Nanobody edits against a DUF6968 domain-containing protein

The target is a DUF6968 domain-containing protein from a Gammaproteobacteria bacterium.

Target sequence: MPTKFKDLTPELPHMDIVVAERALVAESPEGDRTPIQVRIGRPYKVAEKTWTCPLKLDGLGSVSDGLGTDSWSALTVAIGVARQQLKICVEKGARLLCRDDDSEIELDDLFPQF

Starting nanobody, numbered sequentially along the chain: QVQLQESGGGLVQAGGSLRLSCAASERGVIILVLGWFRQGPGKEREFAAAISWLTGKIYYADSVKGRFTISRDNDKNTVYLQMNSLKPDDTAVYYCAALVYNLRSIDEETLKKLYWGQGTQVTVSS

The two are predicted to dock like this:
Amino acid sequence: MPTKFKDLTPELPHMDIVVAERALVAESPEGDRTPIQVRIGRPYKVAEKTWTCPLKLDGLGSVSDGLGTDSWSALTVAIGVARQQLKICVEKGARLLCRDDDSEIELDDLFPQF
Amino acid sequence: QVQLQESGGGLVQAGGSLRLSCAASERGVIILVLGWFRQGPGKEREFAAAISWLTGKIYYADSVKGRFTISRDNDKNTVYLQMNSLKPDDTAVYYCAALVYNLRSIDEETLKKLYWGQGTQVTVSS
């Protein structure tokens, strides 16, 4: 029996179609390496005025899906949540590396601001 | 912001019934869960019943199962708690509660937030 409202968070369907993904490594200041996989799923409607955009961040723990009043908003939020989680990782001193070649990549290269 | 307005509390004799209502007004949020907690004299606030606003899934505390029924009116953003076979132990302040998703946040700590109503007193006399 749940004792807090947070334990009643709606269980939305898992990601069925990946529309974007990125493979990274987070390297701590001590040299510990954590593989990270970012996956963003196809947005879909879950209620009359509510869309979800599935988000999974393997290596960084569980995160909330992006929610919004349309598919655009849900997707935009999901991208923002992913950026925020990677930003926290970098703020704790991790370097983000491309998994293919270990080249360092900056957060703003992953999430361009125009 | 969410504002929660409870109504329907009052004094009732044991074995009686009451129906609580909670109307939610919302701007800039999506309601995820709406429901009820209660706090009896000298006790901690405890969960009573809730409904997932997105999926319709319903949850009850064991102490109220079979006696309380939660329902909703999507058109009015309103949740109801029908309380039957009331006992003196059901005497409490009943709080409407809403878990919401903040449409203007991307931070996990502020993305989901819990709001509480003012509470409505239910008193069951023996």

All structures and binding effects here are computed predictions, and experiments might show otherwise.

1. Binding verdict for Leu32 to Tyr, Tyr101 to Val, Glu108 to Thr and Lys112 to Tyr in the binder: predicted to be far worse than the starting design. In CDR3, Tyr101 originally hydrogen-bonds to the backbone of target Asp65 and Leu67 and lies against target Leu67 and Val77. Valine lacks both its hydroxyl and its reach. Also replaced are Leu32, beside target Pro10, and Glu108, which bonds to target Ser64. The candidate cannot be placed reliably, so its new contacts are unknown.

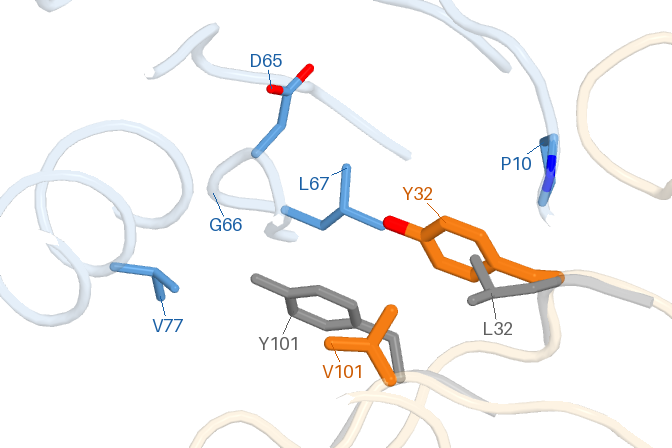
Leu32 to Tyr and Tyr101 to Val, overlaid on the earlier pose near target Pro10, Asp65 and Leu67, with old side chains gray, new ones orange and target residues blue. In every panel, a dashed line is a polar contact in that particular model; the text follows the consensus of the predictions, so the two can differ.

2. Val33 to Phe, Leu99 to Phe, Ile106 to Gln and Lys112 to Ser, applied to this binder, yield a much looser predicted binder. Val33 in CDR1 and Leu99 in CDR3 both sit against target Phe5, and larger rings may crowd it. Glutamine also puts a polar group where Ile106 meets the target helix at Gly80, Val81 and Gln84. No dependable pose emerges to test either explanation.

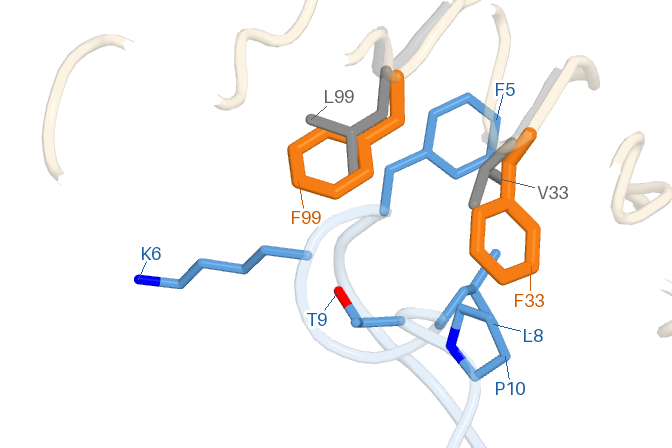
Val33 to Phe and Leu99 to Phe near target Phe5 and Leu8.

3. With Val33 to Leu, Ala50 to Leu, Leu99 to His and Tyr101 to Arg, the binder is predicted to fall far short of the running best. The first three edits add bulk or polarity around target Phe5 and Leu8, where the fit may be snug. The last replaces the tyrosine ring with a flexible, charged chain. The binding mode is uncertain, and no single edit can be blamed.

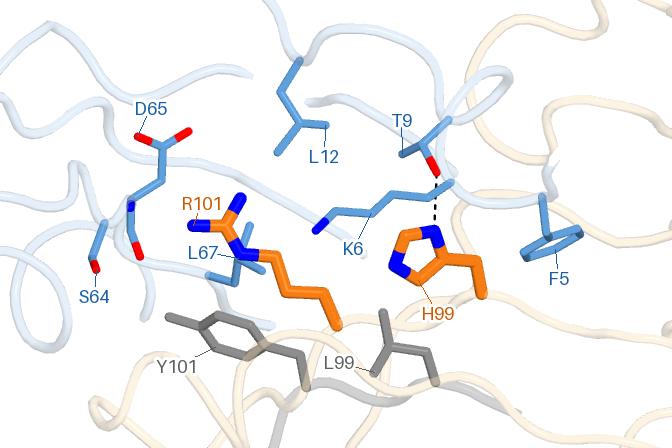
Tyr101 to Arg and Leu99 to His near target Phe5, Asp65 and Leu67.

4. Where Leu32 to Asp and Asp107 to Asn are made, the binder's predicted affinity drops steeply. Binder Asp107 only grazes target Gln84, whereas Leu32 makes a nonpolar contact with target Pro10. Losing that leucine is a plausible cause, though the model settles on no arrangement that could confirm it.

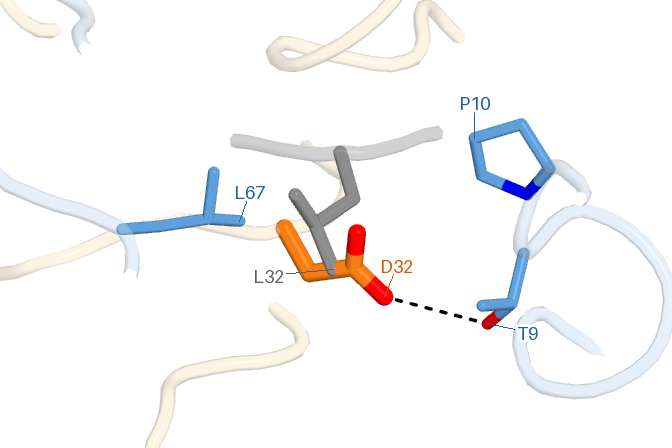
Leu32 to Asp near target Thr9, Pro10 and Leu67.

5. Put simply, Tyr101 to Leu and Asp107 to Ser make the binder stick far less tightly in the prediction. Leucine stays hydrophobic but cannot form side-chain hydrogen bonds to the target strand at Asp65 and Leu67. No trustworthy pose results. Since binder Asp107 has only a marginal contact, the tyrosine is the likelier loss.

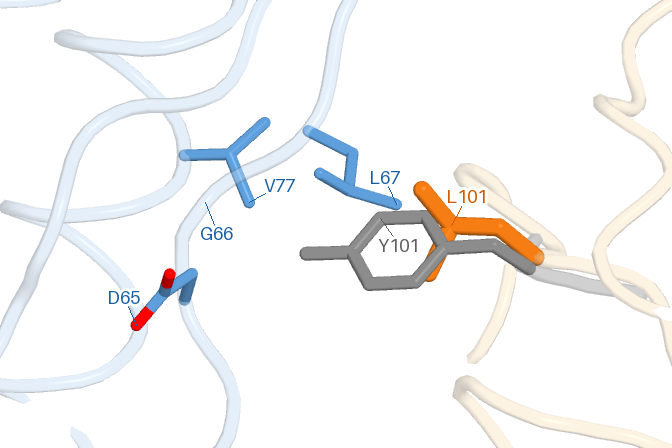
Tyr101 to Leu, overlaid on the earlier pose near target Asp65, Leu67 and Val77.

6. Binding verdict for Leu34 to Met, Ile106 to Tyr and Leu111 to Gln: a predicted improvement. Isoleucine at binder position 106 covers target Gly80, Val81 and Gln84, while tyrosine covers Val77, Gly80 and Val81, a nonpolar stretch of helix that can accommodate a ring. Binder Met34 and Gln111 touch the target only lightly. Elsewhere, binder Leu54 gains target Pro10, and framework Phe47 trades target Leu8 for Lys4. The edits share the credit and carry forward as the running best.

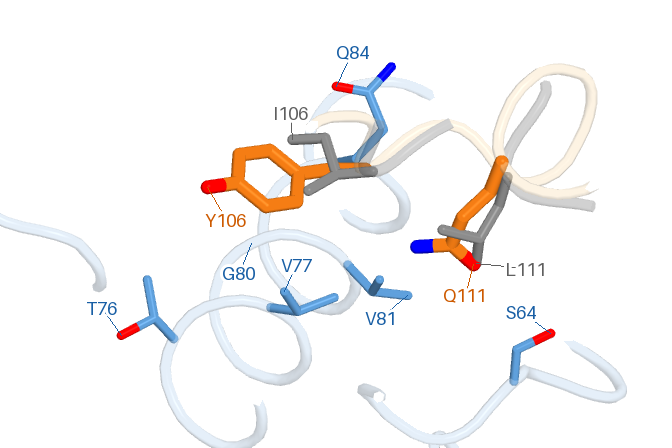
Ile106 to Tyr and Leu111 to Gln near target Ser64, Val77, Val81 and Gln84.

7. Leu103 to Met and Lys112 to Arg, both in CDR3, yield a tighter predicted binder. Leucine only skims the target, but the longer, more flexible methionine settles against target Gly68, Thr69 and Val77. Arginine turns a faint contact with target Ser64 into a hydrogen bond. Binder Ile30 also gains target Thr69, while binder Glu108 loses its bond to the target Ser64 backbone. Either edit could explain the gain, and both join the running best.

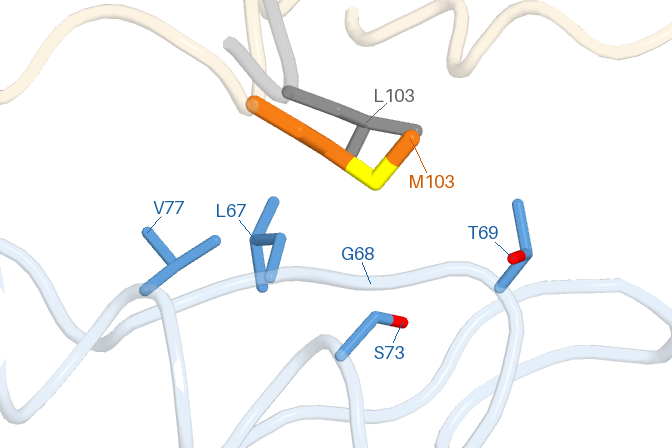
Leu103 to Met near target Gly68, Thr69 and Val77.

8. Assessed with Gly28 to Leu, Leu54 to Lys and Arg112 to Asn, the binder is expected to underperform the running best by a wide margin. In CDR2, Leu54 rests against target Pro10 and Thr50, while the charged lysine meets target Val46 instead. Asparagine, apparently too short, loses the arginine's bond to target Ser64. Binder Leu28 finds no lasting partner, and binder Asp107 comes away from target Gln84.

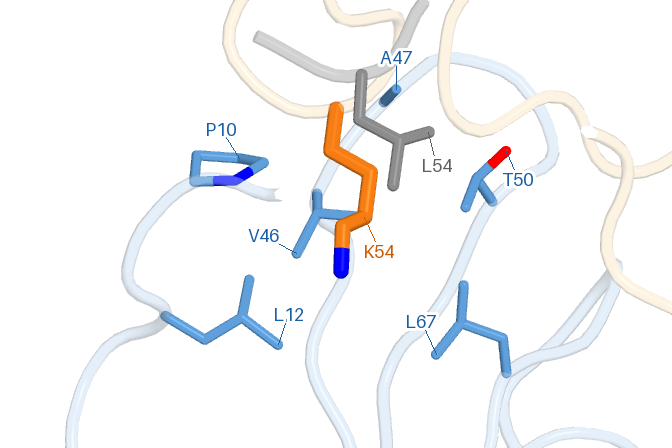
Leu54 to Lys near target Pro10, Val46 and Thr50.

9. Where Leu32 to Ala, Gly35 to Thr, Leu99 to Gly and Tyr106 to Arg are made, computed affinity falls sharply. Glycine removes the side chain that binder position 99 holds against target Phe5, and threonine adds one close to that same ring. Arginine brings charge to the helix face at target Val77 and Val81. Any of these could contribute, but the complex is too uncertain to show which.

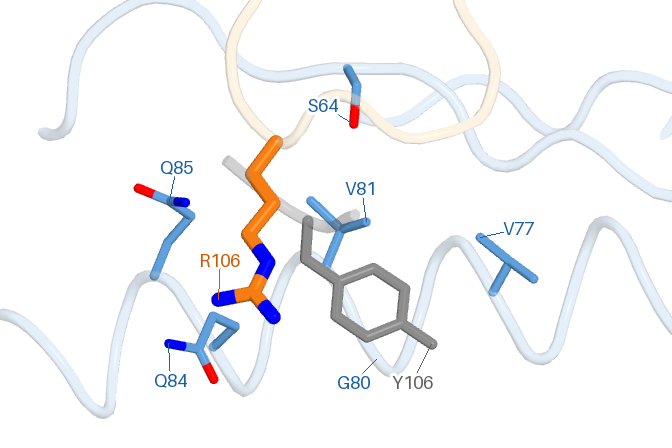
Tyr106 to Arg near target Val77, Val81 and Gln84.

10. Put simply, Tyr101 to Leu and Leu114 to Val give a much weaker modelled grip. Leucine again gives up the tyrosine's hydrogen bond to the target Leu67 backbone, and the shorter valine may not reach target Phe5 as Leu114 does. The pose is unresolved. Together with candidate 5, this suggests that hydrophobicity alone is not enough at binder position 101.

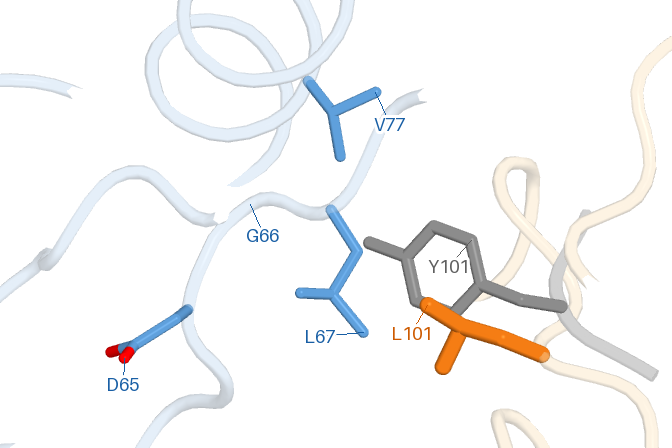
Tyr101 to Leu near target Asp65, Gly66, Leu67 and Val77.

11. Binding verdict for Ser52 to Asn, Val100 to Ala, Tyr106 to Gly and Leu114 to Arg: improved, according to the model. In CDR2, Asn52 hydrogen-bonds to the backbone of target Leu8, which serine only brushes. Binder Gly106 gives up the ring's helix contacts but bonds to target Gln85 through its own backbone, perhaps because glycine allows a closer approach. Binder Arg114 keeps the contact with target Phe5, and position 100 stays out of the interface. Framework Asp75 gains a salt bridge to target Lys49, and binder Leu54 and Tyr101 add target Ala47 and Gly66, respectively. Binder Phe47 and Ala50 lose target Phe5, and Ile30 loses target Thr69. All four edits enter the running best, their separate effects unknown.

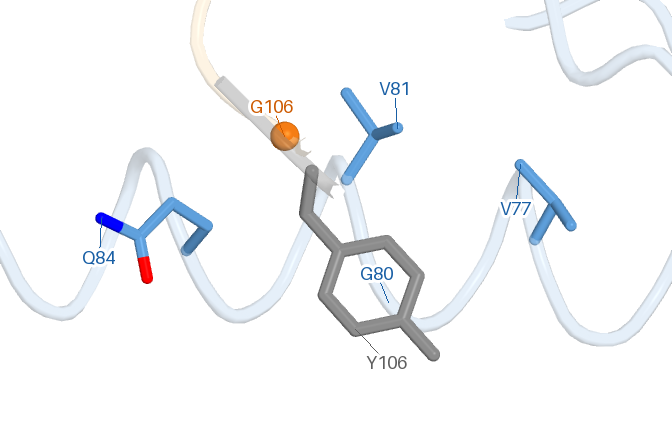
Tyr106 to Gly near target Val77, Gly80, Val81 and Gln84.

12. Leu32 to Ala and Gly106 to Pro yield a far looser binder in the prediction. Proline restricts the backbone and lacks an amide hydrogen, so it could disrupt the bond from binder Gly106 to target Gln85. Binder Leu32 now only grazes target Leu67, but it may help shape CDR1. The candidate has no credible placement, so both explanations remain tentative.

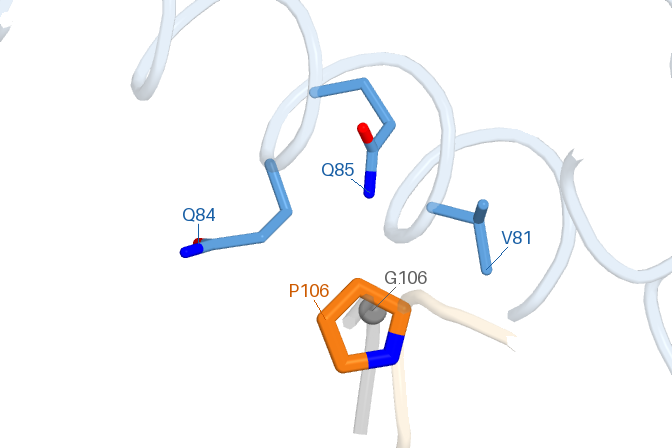
Gly106 to Pro near target Val81, Gln84 and Gln85.

13. Assessed with Trp53 to Phe and Glu108 to Pro, the binder is predicted to perform much like the running best. Neither ring at binder position 53 engages the target consistently. Glu108 only skirts target Ser62 and Val63, whereas proline nestles against target Val81 and Gln85. That gain may be offset by lost hydrogen bonds from binder Asn52 to target Leu8 and from binder Asp107 to target Gln84. The edits are not kept.

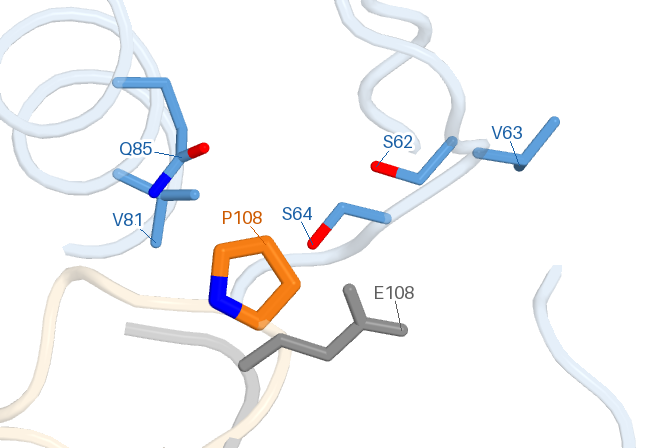
Glu108 to Pro near target Ser62, Val63, Val81 and Gln85.

14. Where Val29 to Ser, Met103 to Leu, Gly106 to Ile and Gln111 to Met are made, expected affinity slips a long way. Leucine loosens the methionine's hold on target Leu67, Gly68 and Val77. Isoleucine regains target Gly80, Val81 and Gln84 but loses the backbone bond to Gln85. Binder Met111 adds contact with target Val81, and Ser29 stays clear of the target. The pose shifts, breaking the binder's Asn52 hydrogen bond, its Asp75 salt bridge and its Leu54 contact with target Pro10. The new contacts apparently do not compensate.

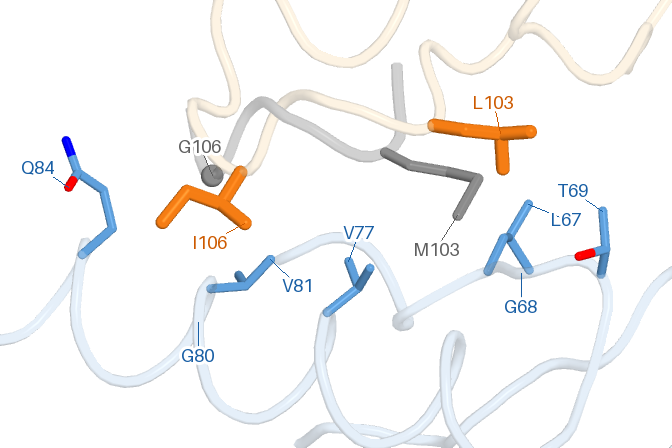
Gly106 to Ile and Met103 to Leu near target Leu67, Val77 and Val81.

15. Put simply, Gly56 to Asp, Met103 to Leu, Gly106 to Ile and Arg114 to Thr make the binder stick less tightly in the model. Binder Leu103 again makes only light contact, and Ile106 again trades the bond to target Gln85 for helix packing. The short Thr114 scarcely reaches target Phe5, and Asp56 finds no partner. Binder Phe47 regains target Phe5 and Leu8, but the salt bridge to target Lys49 is lost. The paired reversions at 103 and 106 are a likely cause, as in candidate 14, though they cannot be separated.

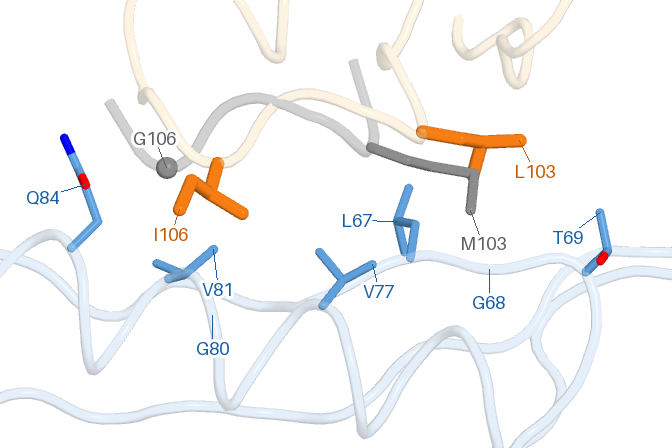
Met103 to Leu and Gly106 to Ile near target Gly68, Val77 and Gln84.

16. Binding verdict for Gly35 to Ala, Tyr101 to Lys and Glu108 to Tyr: predicted to be much worse. Lysine can donate hydrogen bonds, but it has no flat ring to lay against target Gly66, Leu67 and Val77. The other edits add bulk at light contacts, near target Phe5 and near target Ser62 and Val63. As with every replacement of binder Tyr101, the model finds no convincing complex.

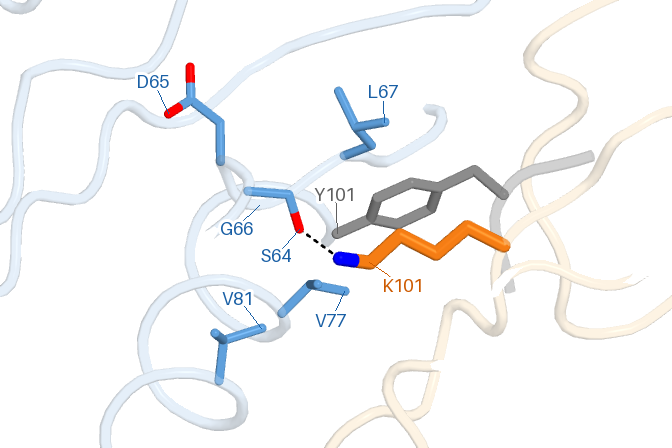
Tyr101 to Lys near target Asp65, Gly66, Leu67 and Val77.

17. Val33 to Ile, Leu54 to Phe, Leu99 to Val and Gly106 to Glu yield a far looser computed binder. The first three keep hydrophobic character but alter shape, at positions 33 and 99 beside target Phe5 and at 54 against target Pro10, Ala47 and Thr50. Glutamate adds bulk and charge where glycine approaches target Gln85. A poorer fit is plausible, but the pose is too doubtful to locate it.

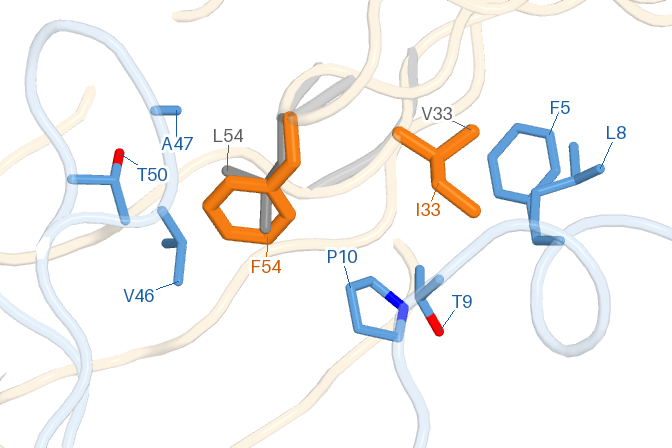
Leu54 to Phe and Val33 to Ile, overlaid on the earlier pose near target Phe5, Leu8, Pro10 and Thr50.

The best design overall is candidate 11. Relative to the start, it carries Leu34 to Met, Ser52 to Asn, Val100 to Ala, Leu103 to Met, Ile106 to Gly, Leu111 to Gln, Lys112 to Arg and Leu114 to Arg. It is predicted to bind far better than the starting design, with moderate confidence in its interface.

Final sequence: QVQLQESGGGLVQAGGSLRLSCAASERGVIILVMGWFRQGPGKEREFAAAINWLTGKIYYADSVKGRFTISRDNDKNTVYLQMNSLKPDDTAVYYCAALAYNMRSGDEETQRKRYWGQGTQVTVSS

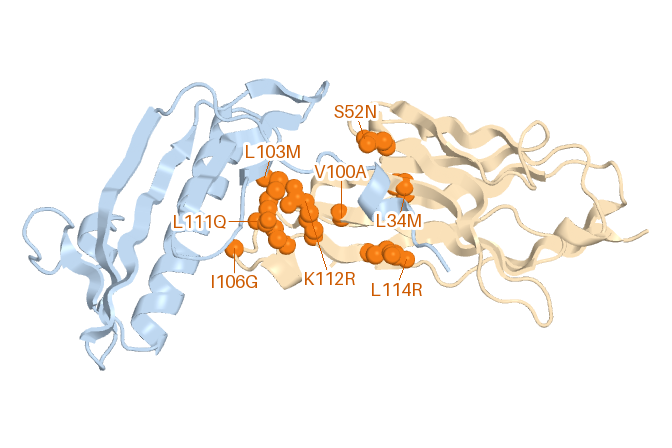
The final complex, with the target pale blue, the binder pale orange and side chains that differ from the start shown as orange spheres.

Because every candidate combines edits, preferences at single positions are inferences. Around target Phe5 and Leu8, the predictions favor a close-fitting nonpolar surface made of binder Val33, Phe37, Tyr59, Ala97 and Leu99, with a side chain long enough to reach Phe5 from position 114, such as leucine or arginine. Along the target strand from Asp65 to Gly68 and the neighboring Val77, they favor Tyr101, which supplies both a ring and backbone hydrogen bonds, flanked by Ile30 and a flexible Met103. Leucine at binder position 54 suits target Pro10, Ala47 and Thr50.

The favored polar contacts join binder Asn52 to the target Leu8 backbone, binder Asp75 to target Lys49, binder Asp107 to target Gln84 and binder Arg112 to target Asp65, the last now a salt bridge. At binder position 106, both tyrosine and glycine appear in improved candidates, and the best design uses the glycine backbone to reach target Gln85.

The predictions argue against replacing binder Tyr101 or Leu32, resizing the side chains at 33 and 99, and shortening those at 112 and 114. They also disfavor charge or extra bulk at 54, and proline, glutamine or a charged side chain at 106.